# Substitutions in an antibody against an archaeal toxin-antitoxin protein

The surface this antibody Fv covers is built from strands and neighbouring helices, with hydrophobic patches set among charged side chains. It belongs to the cytotoxic translational repressor of an archaeal toxin-antitoxin stability system. All structures and binding effects described here are computed, not measured.

Target sequence: MFSVSLHPDVVKFLDRLAEPDRKRCVDVLKKLKEDPFTPRSGVDIKKLKGEKRVMYRLRIGDYRFEYFVEGNSVYVVEAFKRSRGYRK

Starting antibody: VH: QVQLVQSGAEVKKPGASVKVSCKGSGYSFRYFDIHWVRQAPGQRLEWIGEIYPSKGKTYYNQKFKGRVTLTVDISASTAYMELSSLRSEDTAVYYCARADMNTLTGGGLGVWGQGTLVTVSS VL: DVVMTQSPLSLPVTPGEPASISCRSSQSLVGGLDGSALNWYLQKPGQSPQLLIYGASNRASGVPDRFSGSGSGTDFTLKISRVEAEDVGVYYCMQDKHYPHTFGQGTKVEIK

In silico complex, binder last:
Amino acid sequence: MFSVSLHPDVVKFLDRLAEPDRKRCVDVLKKLKEDPFTPRSGVDIKKLKGEKRVMYRLRIGDYRFEYFVEGNSVYVVEAFKRSRGYRK
Amino acid sequence: QVQLVQSGAEVKKPGASVKVSCKGSGYSFRYFDIHWVRQAPGQRLEWIGEIYPSKGKTYYNQKFKGRVTLTVDISASTAYMELSSLRSEDTAVYYCARADMNTLTGGGLGVWGQGTLVTVSS
Amino acid sequence: DVVMTQSPLSLPVTPGEPASISCRSSQSLVGGLDGSALNWYLQKPGQSPQLLIYGASNRASGVPDRFSGSGSGTDFTLKISRVEAEDVGVYYCMQDKHYPHTFGQGTKVEIK
């Protein structure tokens, strides 16, 4: 199994979420421990086209978490809510 | 293996500036915070600030109020701490340290440089 | 600034005996994903600090079982179940929840 580690900014992002959303995000993030590579039911993973290192994005409803894998560790380094509001 | 190697000891006069380097190796430098901590002779450890290389985001201890600047050179995997307007009280060993990322259960400063002695004397 | 208060500041020990160090925070350290943002470091003579405990109770990689951390919120304890000669040095607690991050005064553990 892989370890899942969060950058402090990701932890702060999670701490600002309403409790149901925070629990949902934490529960899905924990599923990366089994397989951080393969998209599957309830685990919406997209491999990102990166510059020099392979990055992944986990989608959870309106939330996005970006991570990379080094050895047996998943490092979640960015979290954001998808852009809201109208745009052309 | 994860390693932080710092630049050598410095002797400075009051009013000068010093810039200490911290070269990381064995890990993805861009994505781990680098903290700076100093220790004056016989004193406790004192946190100076931190920088997230990926975004250049910094936090500073207000005690150093505008005298400290943290920067990175990602292509060289190197962090820098610059301290200006030096005083004799700034004589200390200066450490860089890499923060482990918070796991779902927490983290800390898991890797430390060897320290850089900065001596400020008139 | 969050004040971190260690007790005792000096702790002479006989090898094989237990040791206990207290750390108190002027503000709550509860936060993040369950736990307290409280870390313990050992600085052996002439060396850089080394991480012993993170998140109040988690041993860092390579740290022997004789070291354990406990507590939450504002009151924390580091215990060494059986002190060895190599355990001498200064022990620091550190909080990393609040800016600026702050250390305790240090507890000097030495063989008597």

Numbering is sequential along each chain. Antibody residues are marked heavy or light, and unmarked residues are the target's.

At the start, heavy Tyr31 and Phe32 in CDR-H1 cover strand residues Phe68, Tyr75 and Val77. CDR-H3 runs alongside Ser5 to His7, CDR-H2 pairs lysines with Asp9 and Glu78, and light Leu33 rests against Leu6 and Leu14. Each mutant is made from, and compared with, the best design so far, called the incumbent.

## Heavy K57R/G107H

With heavy K57R/G107H introduced, predicted affinity rises sharply, and this mutant becomes the incumbent. Heavy Arg57 keeps the lysine's salt bridge to Asp9, while heavy His107 lies against Pro8, where glycine had no lasting contact. Light Leu33 also shifts from Leu6 to Val11 and gains a backbone hydrogen bond to Asp15. Covering the proline with a ring plausibly helps, though the two substitutions' effects cannot be separated.

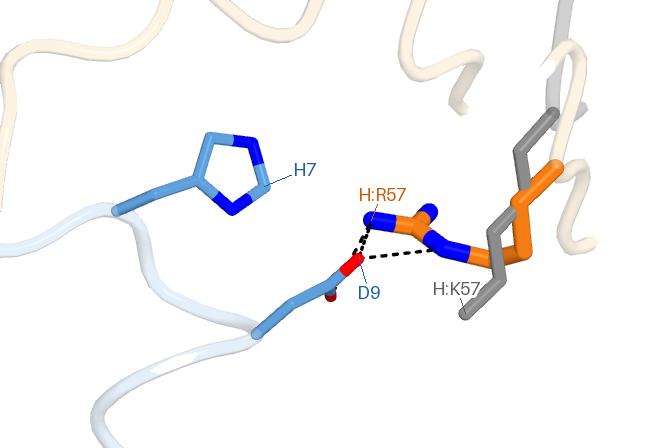
Heavy K57R near His7 and Asp9, with the old side chain gray, the new one orange and target residues blue. These views use one predicted model apiece and draw its polar contacts as dashes; a bond that most other predictions lack is treated as absent in the text.

## Heavy Y31W/F32M/M101V

The antibody with heavy Y31W/F32M/M101V should bind far less avidly than the incumbent, which stays. Heavy Trp31 still covers Phe68 and Val77 and adds Met55, and heavy Met32 still meets Tyr75. Heavy Val101, however, loses the methionine's contacts with Ser5, Leu6, His7 and Tyr75. Valine is probably too short to span them, although any of the substitutions may contribute to the loss.

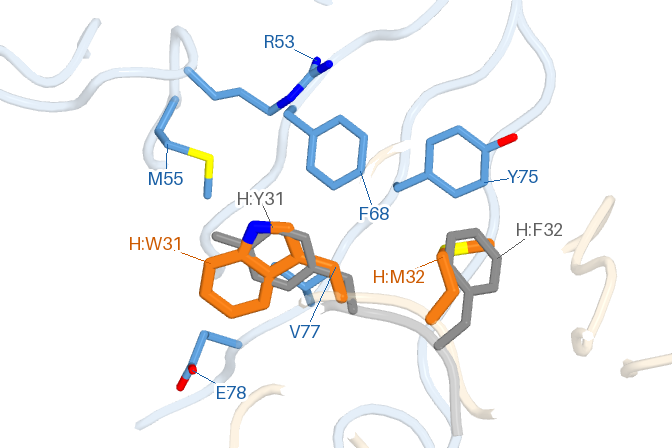
Heavy Y31W/F32M beside Met55, Phe68, Tyr75 and Val77.

## Heavy M101D/N102F

Following heavy M101D/N102F, the antibody is predicted to bind much more weakly, and the pair is dropped. In the incumbent, heavy Met101 lies across Ser5 to His7 and Tyr75, and heavy Asn102 pairs its backbone with that of Leu6. The mutant cannot be placed reliably, so its contacts are unknown. The cost of burying a charged aspartate in place of methionine is one possible cause.

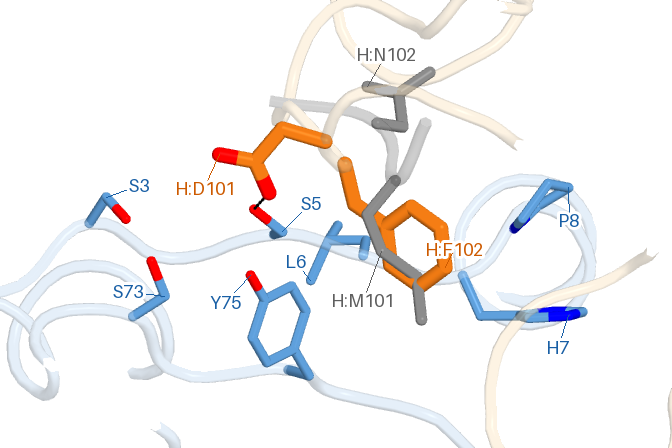
Heavy M101D/N102F with Ser5, Leu6, His7 and Tyr75.

## Heavy A99L/N102Q/L104Y

The heavy A99L/N102Q/L104Y mutant's computed affinity is higher than the incumbent's, so all three substitutions carry forward. Heavy Leu99 reaches Pro8, which alanine did not. Heavy Tyr104 keeps the leucine's packing against Leu6 and Lys30 and adds a hydrogen bond to Lys30. Heavy Gln102 gives up the backbone pairing with Leu6 and the contact with Val11, and only grazes Ser5. The gains apparently outweigh such losses, which need not mean that each substitution helps.

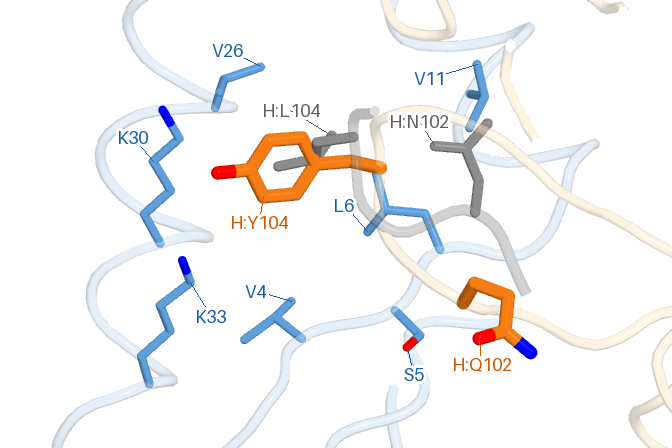
Heavy N102Q/L104Y near Ser5, Leu6, Val11 and Lys30.

## Heavy F32M/M101K

For heavy F32M/M101K, the predicted verdict is a large loss, and the incumbent stands. Heavy Phe32 lay against Tyr75, and heavy Met101 spanned Ser5 to His7, Tyr75 and Val77, with a backbone hydrogen bond to Ser5. Neither replacement holds a stable contact. Lysine has methionine's reach, so its charge may be what suits this site poorly.

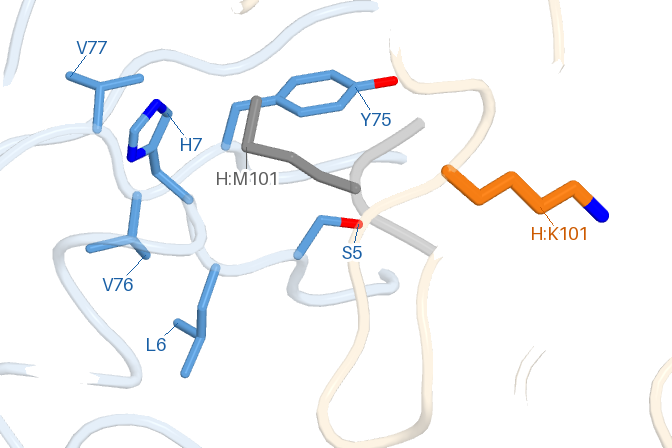
Heavy M101K near Ser5, His7, Tyr75 and Val77.

## Heavy F32P and light L33F

With heavy F32P and light L33F, the modelled grip is far looser than before, and neither is kept. Heavy Pro32 loses Tyr75, and proline's constrained backbone may also disturb the loop. Light Phe33 keeps Val26 and finds Leu6, but lacks the leucine's contacts with Leu14 and Arg22 and its backbone hydrogen bond to Asp15. Either site could account for the decline.

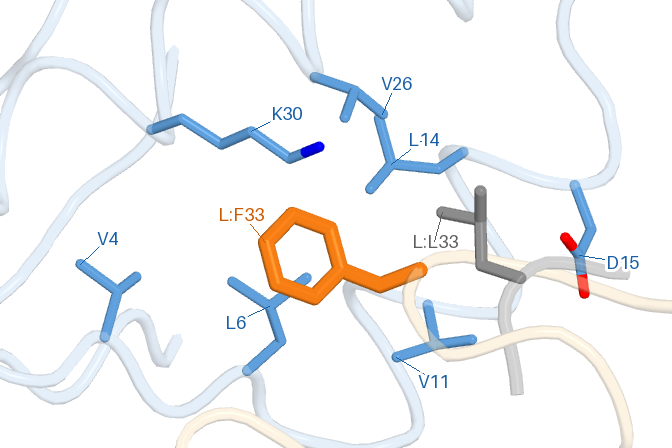
Light L33F among Leu6, Leu14, Asp15 and Val26.

## Heavy D100S and light D34S

With heavy D100S and light D34S introduced, expected affinity rises, giving a new incumbent. The contacts do not explain why. Heavy position 100 has no persistent partner before or after, light position 34 only brushes Val11, and light Gly32 loses a backbone hydrogen bond to Asp15. Removing negative charge might ease repulsion from Asp9 and Asp15, or lower the cost of shedding water.

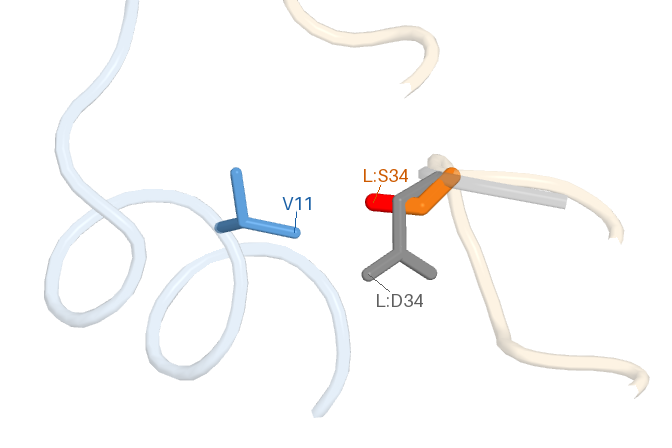
Light D34S next to Val11.

## Heavy F32M/L99V

The antibody with heavy F32M/L99V should bind much less avidly than the incumbent, and is set aside. Heavy Met32 still touches Tyr75, but a flexible chain now replaces a flat ring. Heavy Val99, a carbon shorter than leucine, scarcely reaches Pro8, and the salt bridge from heavy Lys55 to Asp9 disappears. Poorer packing at either or both substituted positions is a reasonable inference.

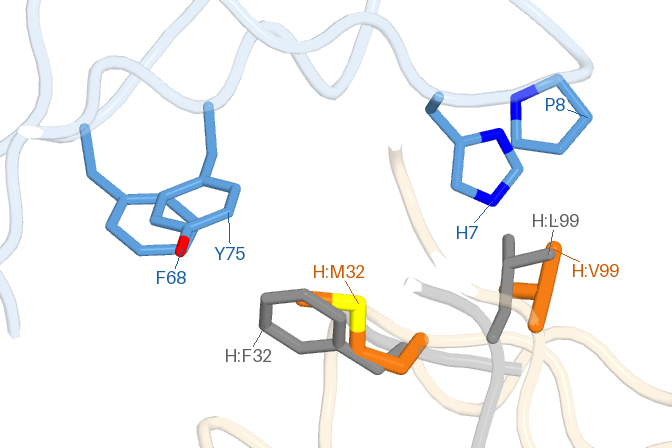
Heavy F32M/L99V with His7, Pro8, Phe68 and Tyr75.

## Heavy T103N

Following heavy T103N, the antibody is predicted to bind more strongly, and the substitution joins the incumbent. Like threonine, heavy Asn103 only skims Val4 and Ser5. The new contacts lie elsewhere: heavy Tyr104 pairs its backbone with that of Val4, and heavy Ser28 gains a backbone hydrogen bond to Glu70. The benefit therefore seems indirect, perhaps because the loop settles better along the target's strand.

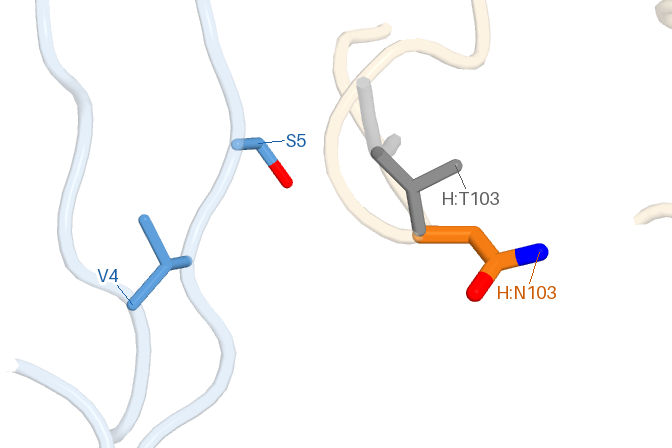
Heavy T103N alongside Val4 and Ser5.

## Heavy F32I

The heavy F32I mutant's computed affinity is lower than the incumbent's, so phenylalanine stays. Heavy Phe32 now rests against both Phe68 and Tyr75, whereas isoleucine engages neither, and heavy Ser28 loses its backbone bond to Glu70. Because this substitution comes alone, it suggests that being hydrophobic is not enough here: the ring's shape and reach probably matter.

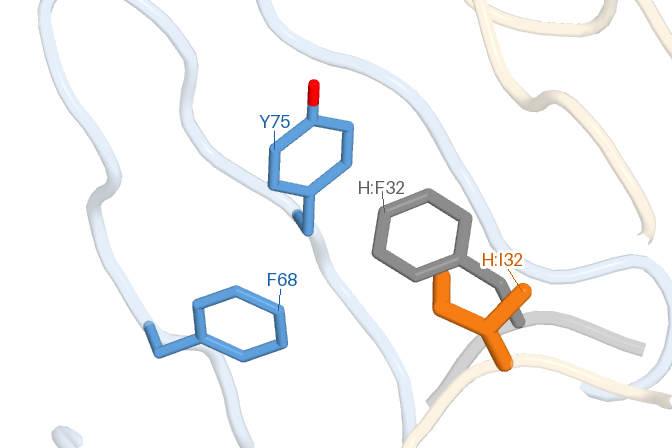
Heavy F32I facing Phe68 and Tyr75.

## Heavy F32Y and light Y99F

For heavy F32Y with light Y99F, the predicted verdict is a loss, leaving the incumbent in place. Light position 99 makes only glancing contact with Lys12 in either form. Heavy Tyr32 merely brushes Phe68, Glu70 and Tyr75, and heavy Ser28 loses its packing against Phe68 and its backbone bond to Glu70. The added hydroxyl may displace the ring, though a cost from the light substitution cannot be excluded.

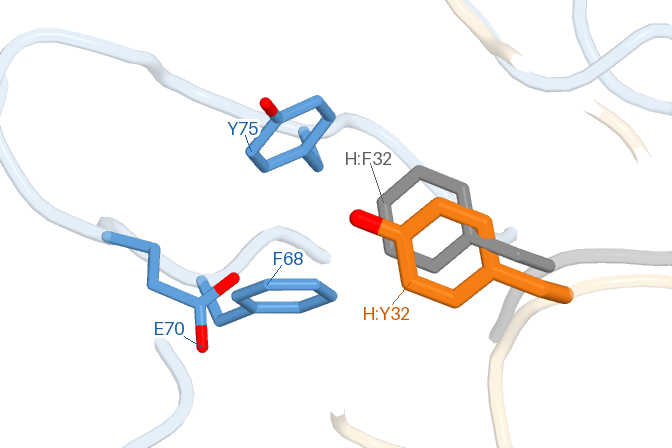
Heavy F32Y near Phe68, Glu70 and Tyr75.

## Heavy N103G/Y104L

The heavy N103G/Y104L mutant's modelled grip is about as tight as before, and the incumbent is retained. Heavy Leu104 keeps the packing against Val4, Leu6 and Lys30 and the backbone pairing with Leu6, but loses Val26 and the pairing with Val4. Heavy Gly103 gains a backbone hydrogen bond to Ser5 as heavy Gln102 loses its own. These exchanges appear to balance.

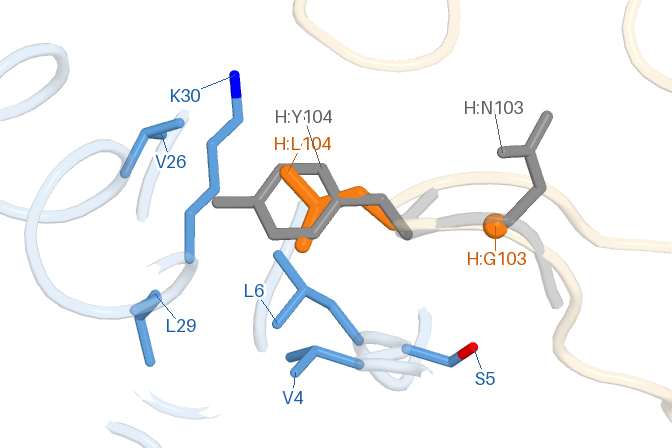
Heavy N103G/Y104L with Val4, Ser5, Leu6, Val26 and Lys30.

## Heavy Y31F/T105Y and light L33I

With heavy Y31F/T105Y and light L33I introduced, predicted affinity holds roughly steady, and none is adopted. Heavy Phe31 keeps Met55, Phe68 and Val77 but lets go of Arg53. Heavy Tyr105 adds Leu6 to the threonine's contact with Val11, while heavy Tyr104 stops packing against Leu6 and Val26. Light Ile33 retains Leu14 and Asp15 and trades Arg22 and Val26 for Val11. Hydrophobic contact seems mostly to be redistributed.

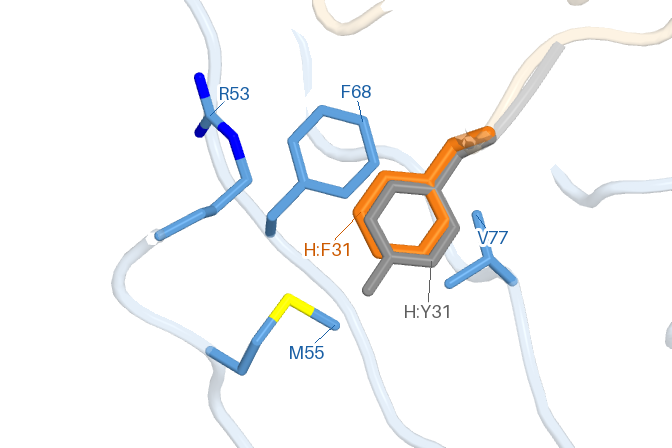
Heavy Y31F beside Arg53, Met55, Phe68 and Val77.

## Heavy S28Y/H107K

The antibody with heavy S28Y/H107K should bind about as avidly as the incumbent, which remains. Heavy Tyr28 adds packing against Arg53 but forfeits the serine's side-chain hydrogen bond to Glu70. Heavy Lys107 loses the histidine's bond to the Leu6 backbone and hardly meets Pro8, while heavy Asn103 gains a backbone bond to Ser5. A neutral result like this may hide opposing effects.

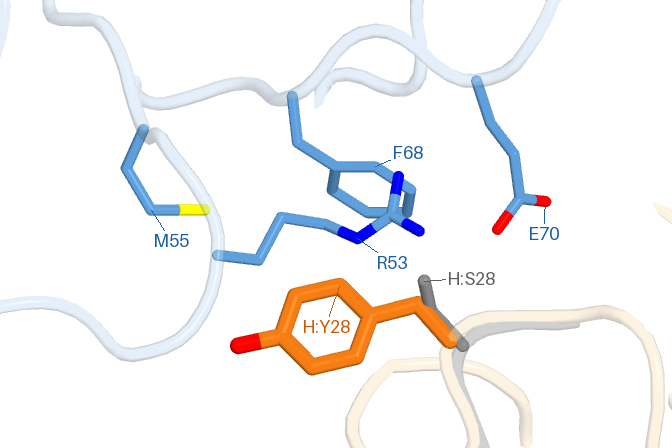
Heavy S28Y near Arg53, Phe68 and Glu70.

## Light G32Y/L33Y

Following light G32Y/L33Y, the antibody is expected to bind more weakly, and the pair is discarded. Light Tyr32 lies against Val11, Lys12 and Asp15, where glycine only grazed Asp15. Light Tyr33, however, loses the leucine's seat among Leu14, Arg22 and Val26, along with its backbone bond to Asp15. Adjacent bulky rings probably fit these helices less well than glycine and leucine do.

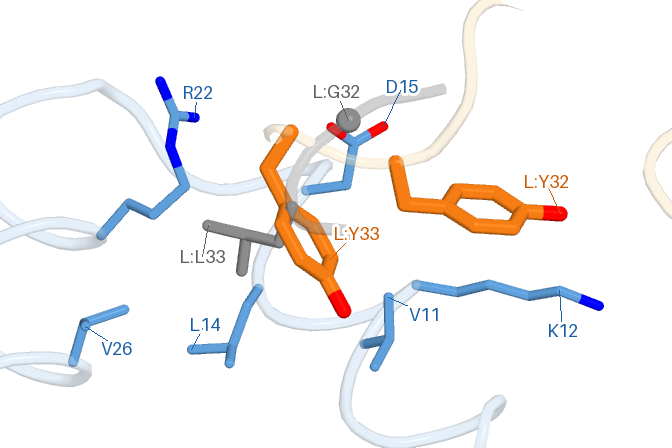
Light G32Y/L33Y with Val11, Lys12, Leu14, Asp15, Arg22 and Val26.

## The resulting antibody

The best design is the incumbent established by heavy T103N. It carries heavy K57R/A99L/D100S/N102Q/T103N/L104Y/G107H and light D34S. It is predicted to bind far better than the starting antibody, through a confidently modelled interface.

Final sequence: VH: QVQLVQSGAEVKKPGASVKVSCKGSGYSFRYFDIHWVRQAPGQRLEWIGEIYPSKGRTYYNQKFKGRVTLTVDISASTAYMELSSLRSEDTAVYYCARLSMQNYTGHGLGVWGQGTLVTVSS VL: DVVMTQSPLSLPVTPGEPASISCRSSQSLVGGLSGSALNWYLQKPGQSPQLLIYGASNRASGVPDRFSGSGSGTDFTLKISRVEAEDVGVYYCMQDKHYPHTFGQGTKVEIK

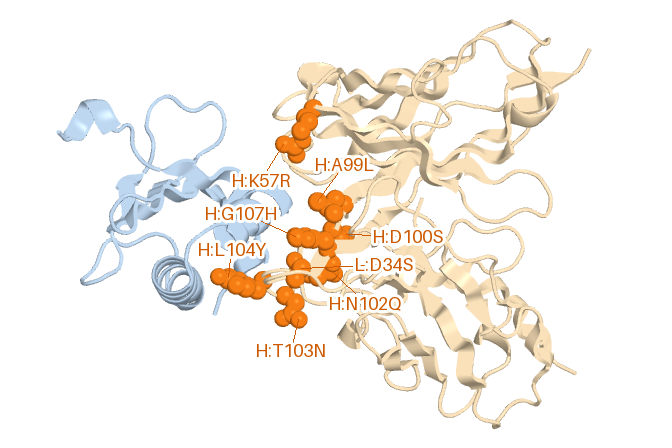
The final complex, with the target pale blue, the antibody pale orange and side chains that differ from the start as orange spheres.

## What this target wants from a binder

Against Phe68 and Tyr75, the predictions favor phenylalanine at heavy 32, with an aromatic neighbour at heavy 31. They also favor a long, uncharged methionine at heavy 101, spanning His7 and Tyr75. Every mutant replacing it fares far worse, although each carries other substitutions too.

Along Val4 to Leu6, the favored designs form backbone hydrogen bonds through CDR-H3, with a large hydrophobic side chain at heavy 104 reaching Lys30. They cover Pro8 with heavy Leu99 and His107 and meet Asp9 with the positive charges of heavy Lys55 and Arg57. On the helices, they place an aliphatic side chain at light 33 against Leu14. Heavy Asn103 helps despite little direct contact, as does the pair of serines replacing aspartates at heavy 100 and light 34.

The predictions argue against replacing heavy Phe32, placing short or charged residues at heavy 101, shortening heavy Leu99 and putting aromatic rings at light 33. Only the first of these cautions is backed by a substitution tested alone.